Designing a minibinder against an archaeal diadenosine tetraphosphate hydrolase

The chosen site on this archaeal diadenosine tetraphosphate hydrolase posed a problem of mixed chemistry. Built largely from loops, it set hydrophobic side chains beside charged groups and exposed backbone. A binder had to cover the oily surfaces without stranding polar atoms that would otherwise be satisfied by water.

Target sequence: MDNCLFCGIVEERIPAYKIYEDNKHIAILDIYPAVRGQSLVLPKKHHGSYVFEMKEDDYVALMVASRNVAKLTDDKLRSLRTCMVMEGMEVNHAHIKLYPIYEVLTNIASGTIDLNKYPGHINTKHGERMSESELEKVLVKFK

Starting binder, 64 residues: GNEPLELFLEFLESKREEAKKTKSIQKKKMFISEGTVFFRYLSFRGGAEEAAKALKEFIEEVLN

This is the structural model for those sequences.
Amino acid sequence: MDNCLFCGIVEERIPAYKIYEDNKHIAILDIYPAVRGQSLVLPKKHHGSYVFEMKEDDYVALMVASRNVAKLTDDKLRSLRTCMVMEGMEVNHAHIKLYPIYEVLTNIASGTIDLNKYPGHINTKHGERMSESELEKVLVKFK
Amino acid sequence: GNEPLELFLEFLESKREEAKKTKSIQKKKMFISEGTVFFRYLSFRGGAEEAAKALKEFIEEVLN
């Protein structure tokens, strides 16, 4: 359990773009983001990735940290809001995915709303790897 | 610090032992996913081909 990607990042054995830290959590930029500023909120202690099986106190603490990061993200990146996903299918360490949303994606601009054509604002499919320089430009906004 | 290749190979050895403890195909897929994500996350300055070969062998072994 201690030898997972996210444990390595928490222990600073693996570099990451940290945007938030409290006593029990960090948040880092996703390096394969689907949207600019997409981030992961994770506890420093290793928990399995199925967040709903966490002890209540740990679960609540993770949710509060996630809200803090979402508010920080909206403030620093000027998003309209941030969406939250609990997936955990790839790395077995608890984490919350945060997706800043900058634009409402409906056909309201066309004068017609068709709910069957709603594109969805969140895609958990990985984006392309973002360059170090682009990641640093995003990181700077949180400083 | 550890070289990315060394860190990755240590990770695979640790997970290989963990993977031997289960017959669940879904849990095996999770181990494979973890290895693949770790490989993609690291920036290899040398030994990327060796790391990729090790990952391929790990996947085959876990599925076996």

All structures and changes in binding described here were computed, and none was measured in the laboratory.

In the starting model, the binder's second helix laid F38, Y41 and L42 on a hydrophobic patch formed by target L5, I9, I14 and I31. Binder E34 met the target's M89–N92 loop, while R40 and S43 reached target R129. From the first helix, L7 touched target I14, and F11 touched target N3 and C4. Each trial altered the baseline, the best design up to that point, and was compared with it. Changes always refer to binder residues.

Trial 1. S14A/F38R/L42H decreased predicted affinity. The variant could not be placed confidently on the target. S14, in the first helix, had made no steady contact, but F38 had covered target L5 and I14, and L42 had also rested on I14. Bringing a charge and a polar ring to these aliphatic side chains was probably costly.

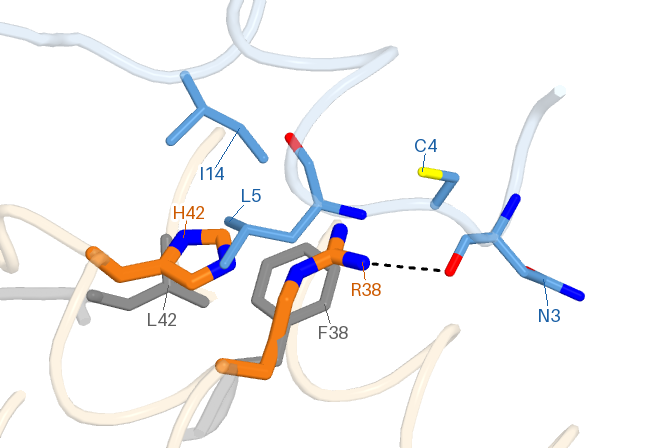
F38R and L42H near target N3, C4, L5 and I14, with old side chains in gray, new ones in orange and target residues in blue. In every panel, a dashed line is a polar contact in that particular model; some don't hold up in repeat predictions, and the text doesn't count them.

Trial 2. With S14L/S33N/L42E, predicted affinity fell. No reliable binding arrangement emerged. Neither serine had contributed much contact, with S33 of the second helix only grazing target M89 and E90. The likeliest liability was the carboxylate at position 42, which would be hard to hydrate against target I14.

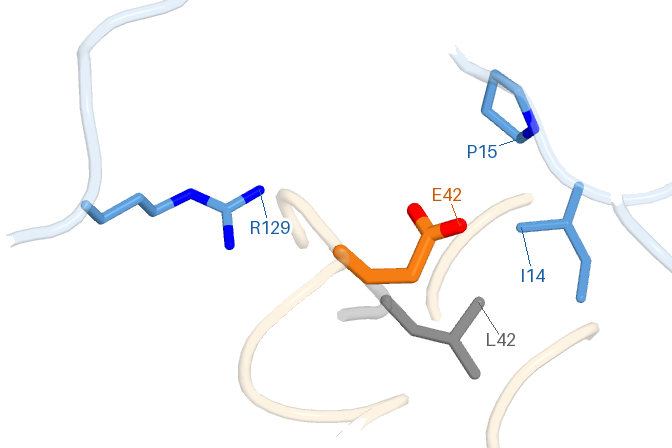
L42E beside target I14, P15 and R129.

Trial 3. Y41F/L42F lowered predicted affinity. Y41 had lain against target L5, I9, I14 and I31, with L42 alongside on I14. Both replacements were hydrophobic, yet the model no longer settled on a convincing complex. Oiliness alone was evidently insufficient: the missing hydroxyl, the bulkier neighbor or both may have spoiled the fit.

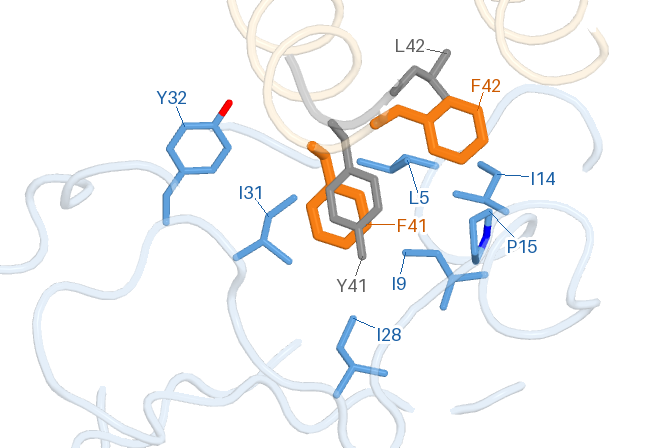
Y41F and L42F among target L5, I9, I14, P15 and I31.

Trial 4. Predicted affinity decreased with F11N/E34F. The binder's position became uncertain. F11 had packed against target N3 and C4, while E34 had lain along V91 and hydrogen-bonded to the backbone of E90 and N92. Asparagine offered less packing surface, and a phenyl ring could not replace the side-chain bond to N92, so either change could have been responsible.

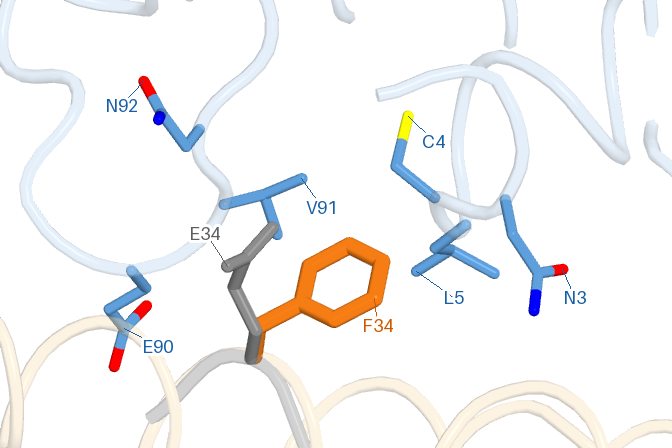
E34F laid onto the earlier design's pose, near target E90, V91 and N92.

Trial 5. E10I/F44G increased predicted affinity. In the first helix, E10 had only brushed target N3, whereas I10 packed against target D2. Position 44, in the loop after the second helix, made no steady contact before or after. Elsewhere, binder E3, P4 and S14 gained contacts with target R13, I14 and N3, respectively, while E34, R40 and Y41 each lost a backbone hydrogen bond. Removing an acid near D2 or loosening the loop may have let the binder reseat itself. Both changes entered the baseline.

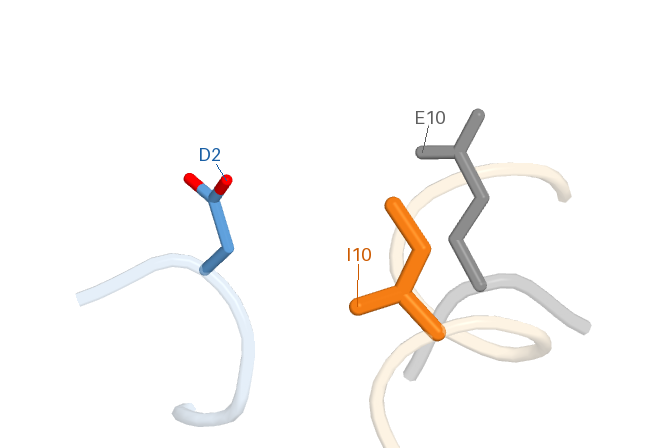
E10I next to target D2.

Trial 6. A large decrease in predicted affinity followed I10Y/S14H/R40I. No dependable complex was found. I10 and S14 had engaged target D2 and N3, and both were exchanged for larger rings. R40, in the second helix, had packed on target Y32 and H126 and hydrogen-bonded to the latter. A short, branched isoleucine would probably lack the reach, and had no polar tip to offer.

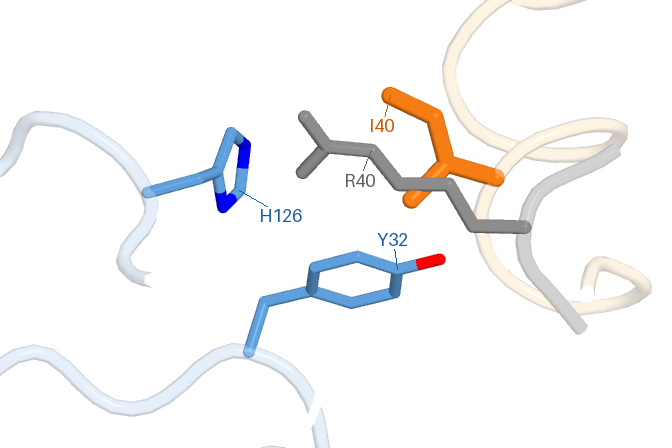
R40I near target Y32 and H126.

Trial 7. E3T/K15Y/Y41M sharply reduced predicted affinity. The model gave no credible placement. E3, at the start of the first helix, had formed a salt bridge with target R13 that threonine could not reproduce, while K15 had scarcely reached target N3. Methionine kept position 41 hydrophobic but gave up the flat ring that had spanned the patch.

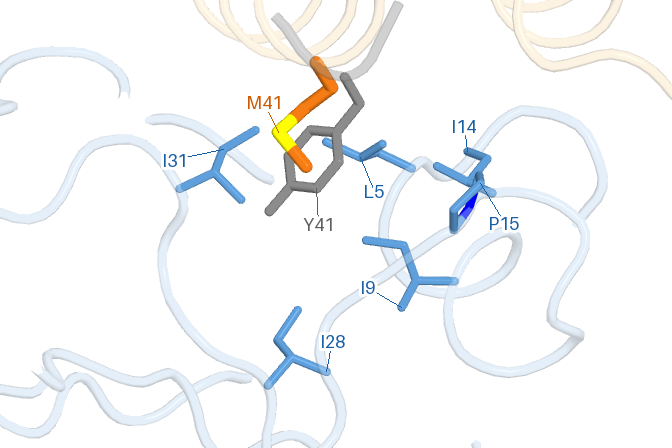
Y41M facing target L5, I9, I14 and I31.

Trial 8. Under S14M/M30W/E34V, predicted affinity dropped steeply. The binding mode was left unresolved. The changes removed side chains that had hydrogen-bonded from S14 to target N3 and from E34 to the backbone of target N92. They also put a bulky indole where M30, in the second helix, had touched target M89. Lost polar pairing and crowding were both plausible causes.

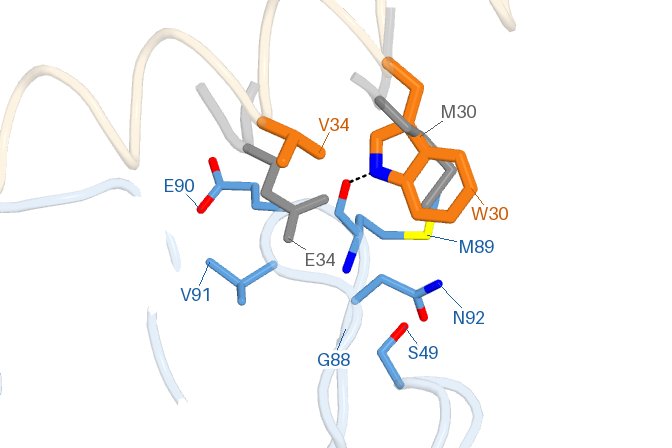
M30W and E34V along the target loop containing M89, E90, V91 and N92.

Trial 9. E3I/Y41R caused a large decrease in predicted affinity. The variant could not be docked with confidence. Isoleucine had no charge with which to pair with target R13, and arginine brought one to the spot where Y41 had covered target L5, I9, I14 and I31. The pair thus ran against the local chemistry in both places.

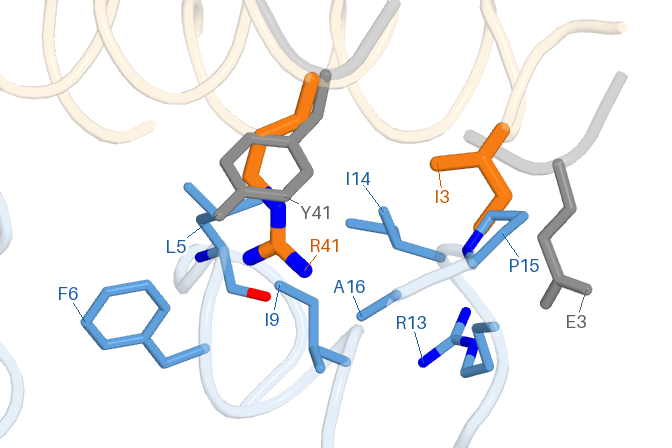
Y41R and E3I laid onto the earlier design's pose, near target L5, I9, R13 and I14.

Trial 10. Predicted affinity was much lower for F11M/F38K/R45A. No trustworthy interface remained to inspect. F11 had packed on target N3, F38 on L5 and I14, and the loop residue R45 on P15. Lysine at position 38, like arginine in trial 1, probably suited the hydrophobic patch poorly, although neither was tested alone.

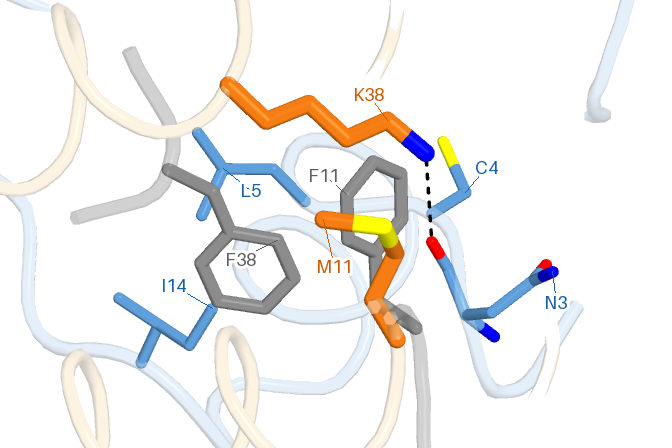
F38K and F11M near target N3, C4, L5 and I14.

Trial 11. P4M/K15N/R40W decreased predicted affinity. In the first helix, M4 added target P15 to the I14 contact that proline had made, and N15 bonded to the backbone of target N3. W40 still packed on target Y32 and H126 but lost the hydrogen bond to H126. Binder M30 and V37 gained packing, while the salt bridge from E3 to target R13 and the contact of L7 with target I14 disappeared. The new contacts apparently did not repay these losses.

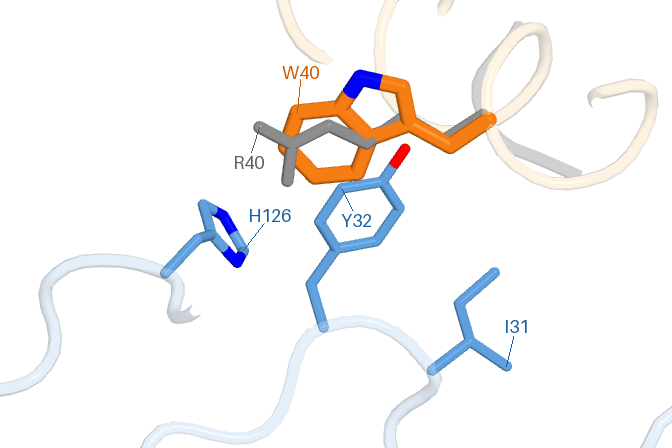
R40W beside target I31, Y32 and H126.

Trial 12. Predicted affinity rose with M30Q/S33R/R45F. Q30 gave up methionine's contact with target M89, but R33 hydrogen-bonded to that residue's backbone while still packing on E90, an acidic neighbor suited to arginine. F45 lay on target P15 as R45 had, now with a ring to match the proline's nonpolar face. Binder Y41 gained a hydrogen bond to the backbone of P15, R40 gained one to target Y32, and E34 packed on target N92. The bonds from S14 to target N3 and from R40 to target H126 were lost. The three changes were carried forward, their separate effects unknown.

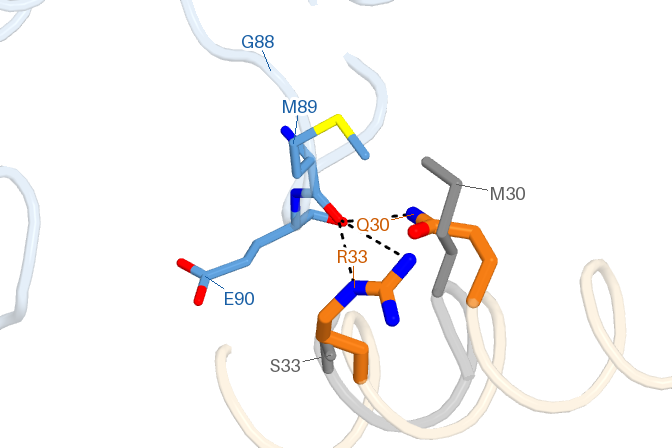
S33R and M30Q near target G88, M89 and E90.

Trial 13. Q30R/Y41L greatly decreased predicted affinity. The modelled complex became unreliable. Q30 had made no steady contact, so suspicion fell mainly on position 41. Leucine matched the patch in hydrophobicity, but it was smaller than tyrosine and its side chain could not bond to the backbone of target P15.

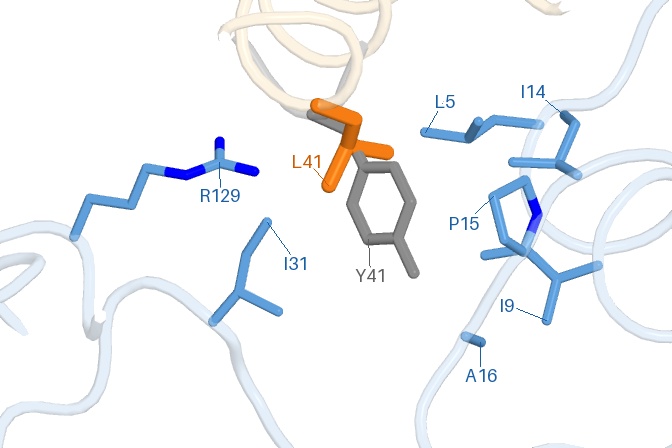
Y41L among target L5, I9, I14, P15 and I31.

Trial 14. L7V/V37A raised predicted affinity. Both smaller residues kept their partners, with V7 on target R13 and I14, and A37, in the second helix, on target E90. The difference appeared at binder R40, which gained a salt bridge with E90 and recovered its packing and hydrogen bond with H126. Trimming the side chains may have made room for this arrangement. The pair joined the baseline.

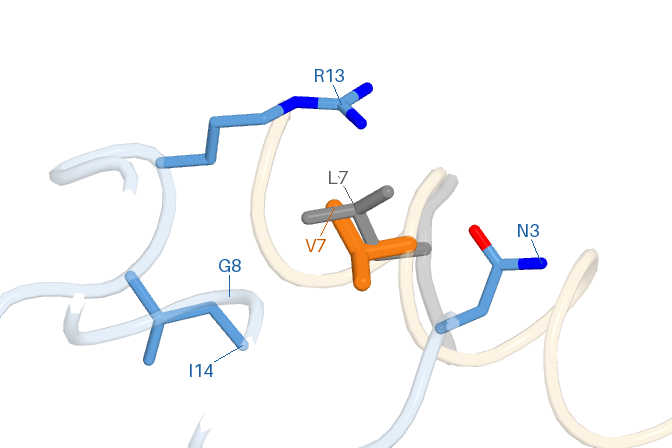
L7V near target N3, R13 and I14.

Trial 15. I10D/E34D left predicted affinity essentially unchanged. I10 had by now been packing on target N3, which D10 barely reached. D34 lost packing on target E90 and N92 but kept the V91 contact and the hydrogen bond to the N92 backbone. That bond may have mattered more than side-chain length. The baseline was retained.

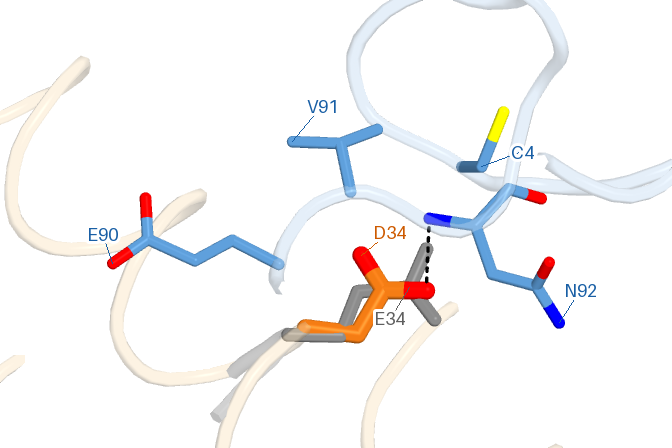
E34D beside target E90, V91 and N92.

Trial 16. For I10D/K29L, predicted affinity stayed about level. D10 again only skimmed target N3, and position 29, in the second helix, had no steady partner as either lysine or leucine. Together with trial 15, this suggested that isoleucine at position 10 contributed little at this stage. Neither change was kept.

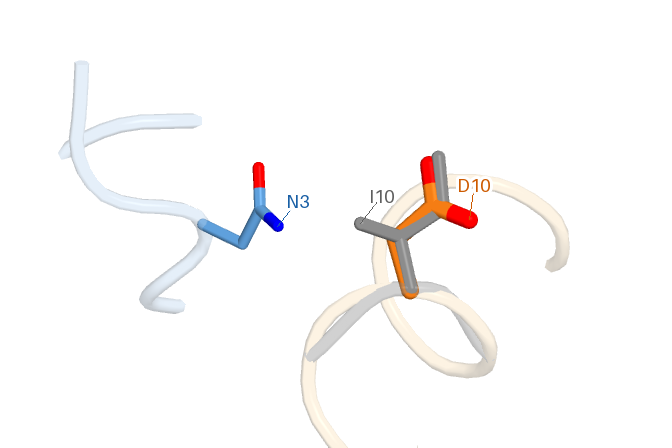
I10D next to target N3.

Trial 17. E3D/Y41W/L42I produced a decrease in predicted affinity. The shorter D3 lost the salt bridge with target R13. W41 kept target L5, I9 and I31 and the bond to the P15 backbone, and added A16 and I28, but lost I14 and the backbone bond to R129. I42, like L42 in the baseline, only grazed target I14. A large ring with a hydrogen-bond donor could apparently occupy the patch, but its share of the decrease could not be separated from that of the lost salt bridge.

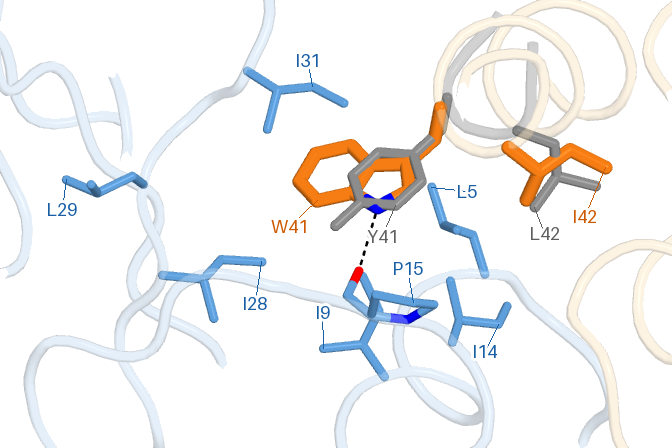
Y41W and L42I among target L5, I9, I14, P15, I28 and I31.

The best design overall was that of trial 14, carrying L7V/E10I/M30Q/S33R/V37A/F44G/R45F. Its predicted affinity was far higher than that of the starting binder, and its interface was modelled with confidence.

Final sequence: GNEPLEVFLIFLESKREEAKKTKSIQKKKQFIREGTAFFRYLSGFGGAEEAAKALKEFIEEVLN

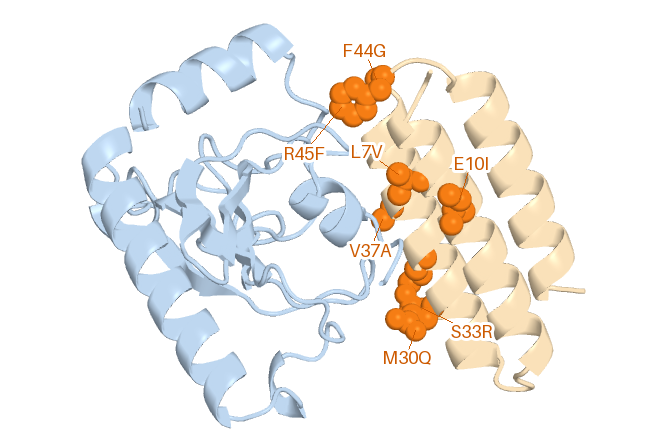
The whole final complex, with the target in pale blue, the binder in pale orange and side chains that differ from the start as orange spheres.

Since every trial combined changes, the preferences of single positions remained inferences. The predictions favored an aromatic core, with binder Y41 spanning target L5, I9, I14 and I31 and bonding to the backbone of P15, and F38 covering C4, L5 and I14. Around it, they favored nonpolar packing by P4 and V7 on target I14, F11 on N3 and C4, and F45 on P15.

At the rim, they favored polar side chains able to reach specific partners: glutamate at position 3 for target R13, arginine at 33 for the M89 backbone, and either glutamate or aspartate at 34 for the N92 backbone. Arginine at 40 served target Y32, E90 and H126, with a small residue at 37 nearby, and serine at 43 bonded to target Y32 and R129. Positions 10 and 29 appeared tolerant in the final design. The predictions argued against charged or polar residues at 38 and 42, replacement of Y41, hydrophobic residues at 34 or 40, and loss of the salt bridge to target R13.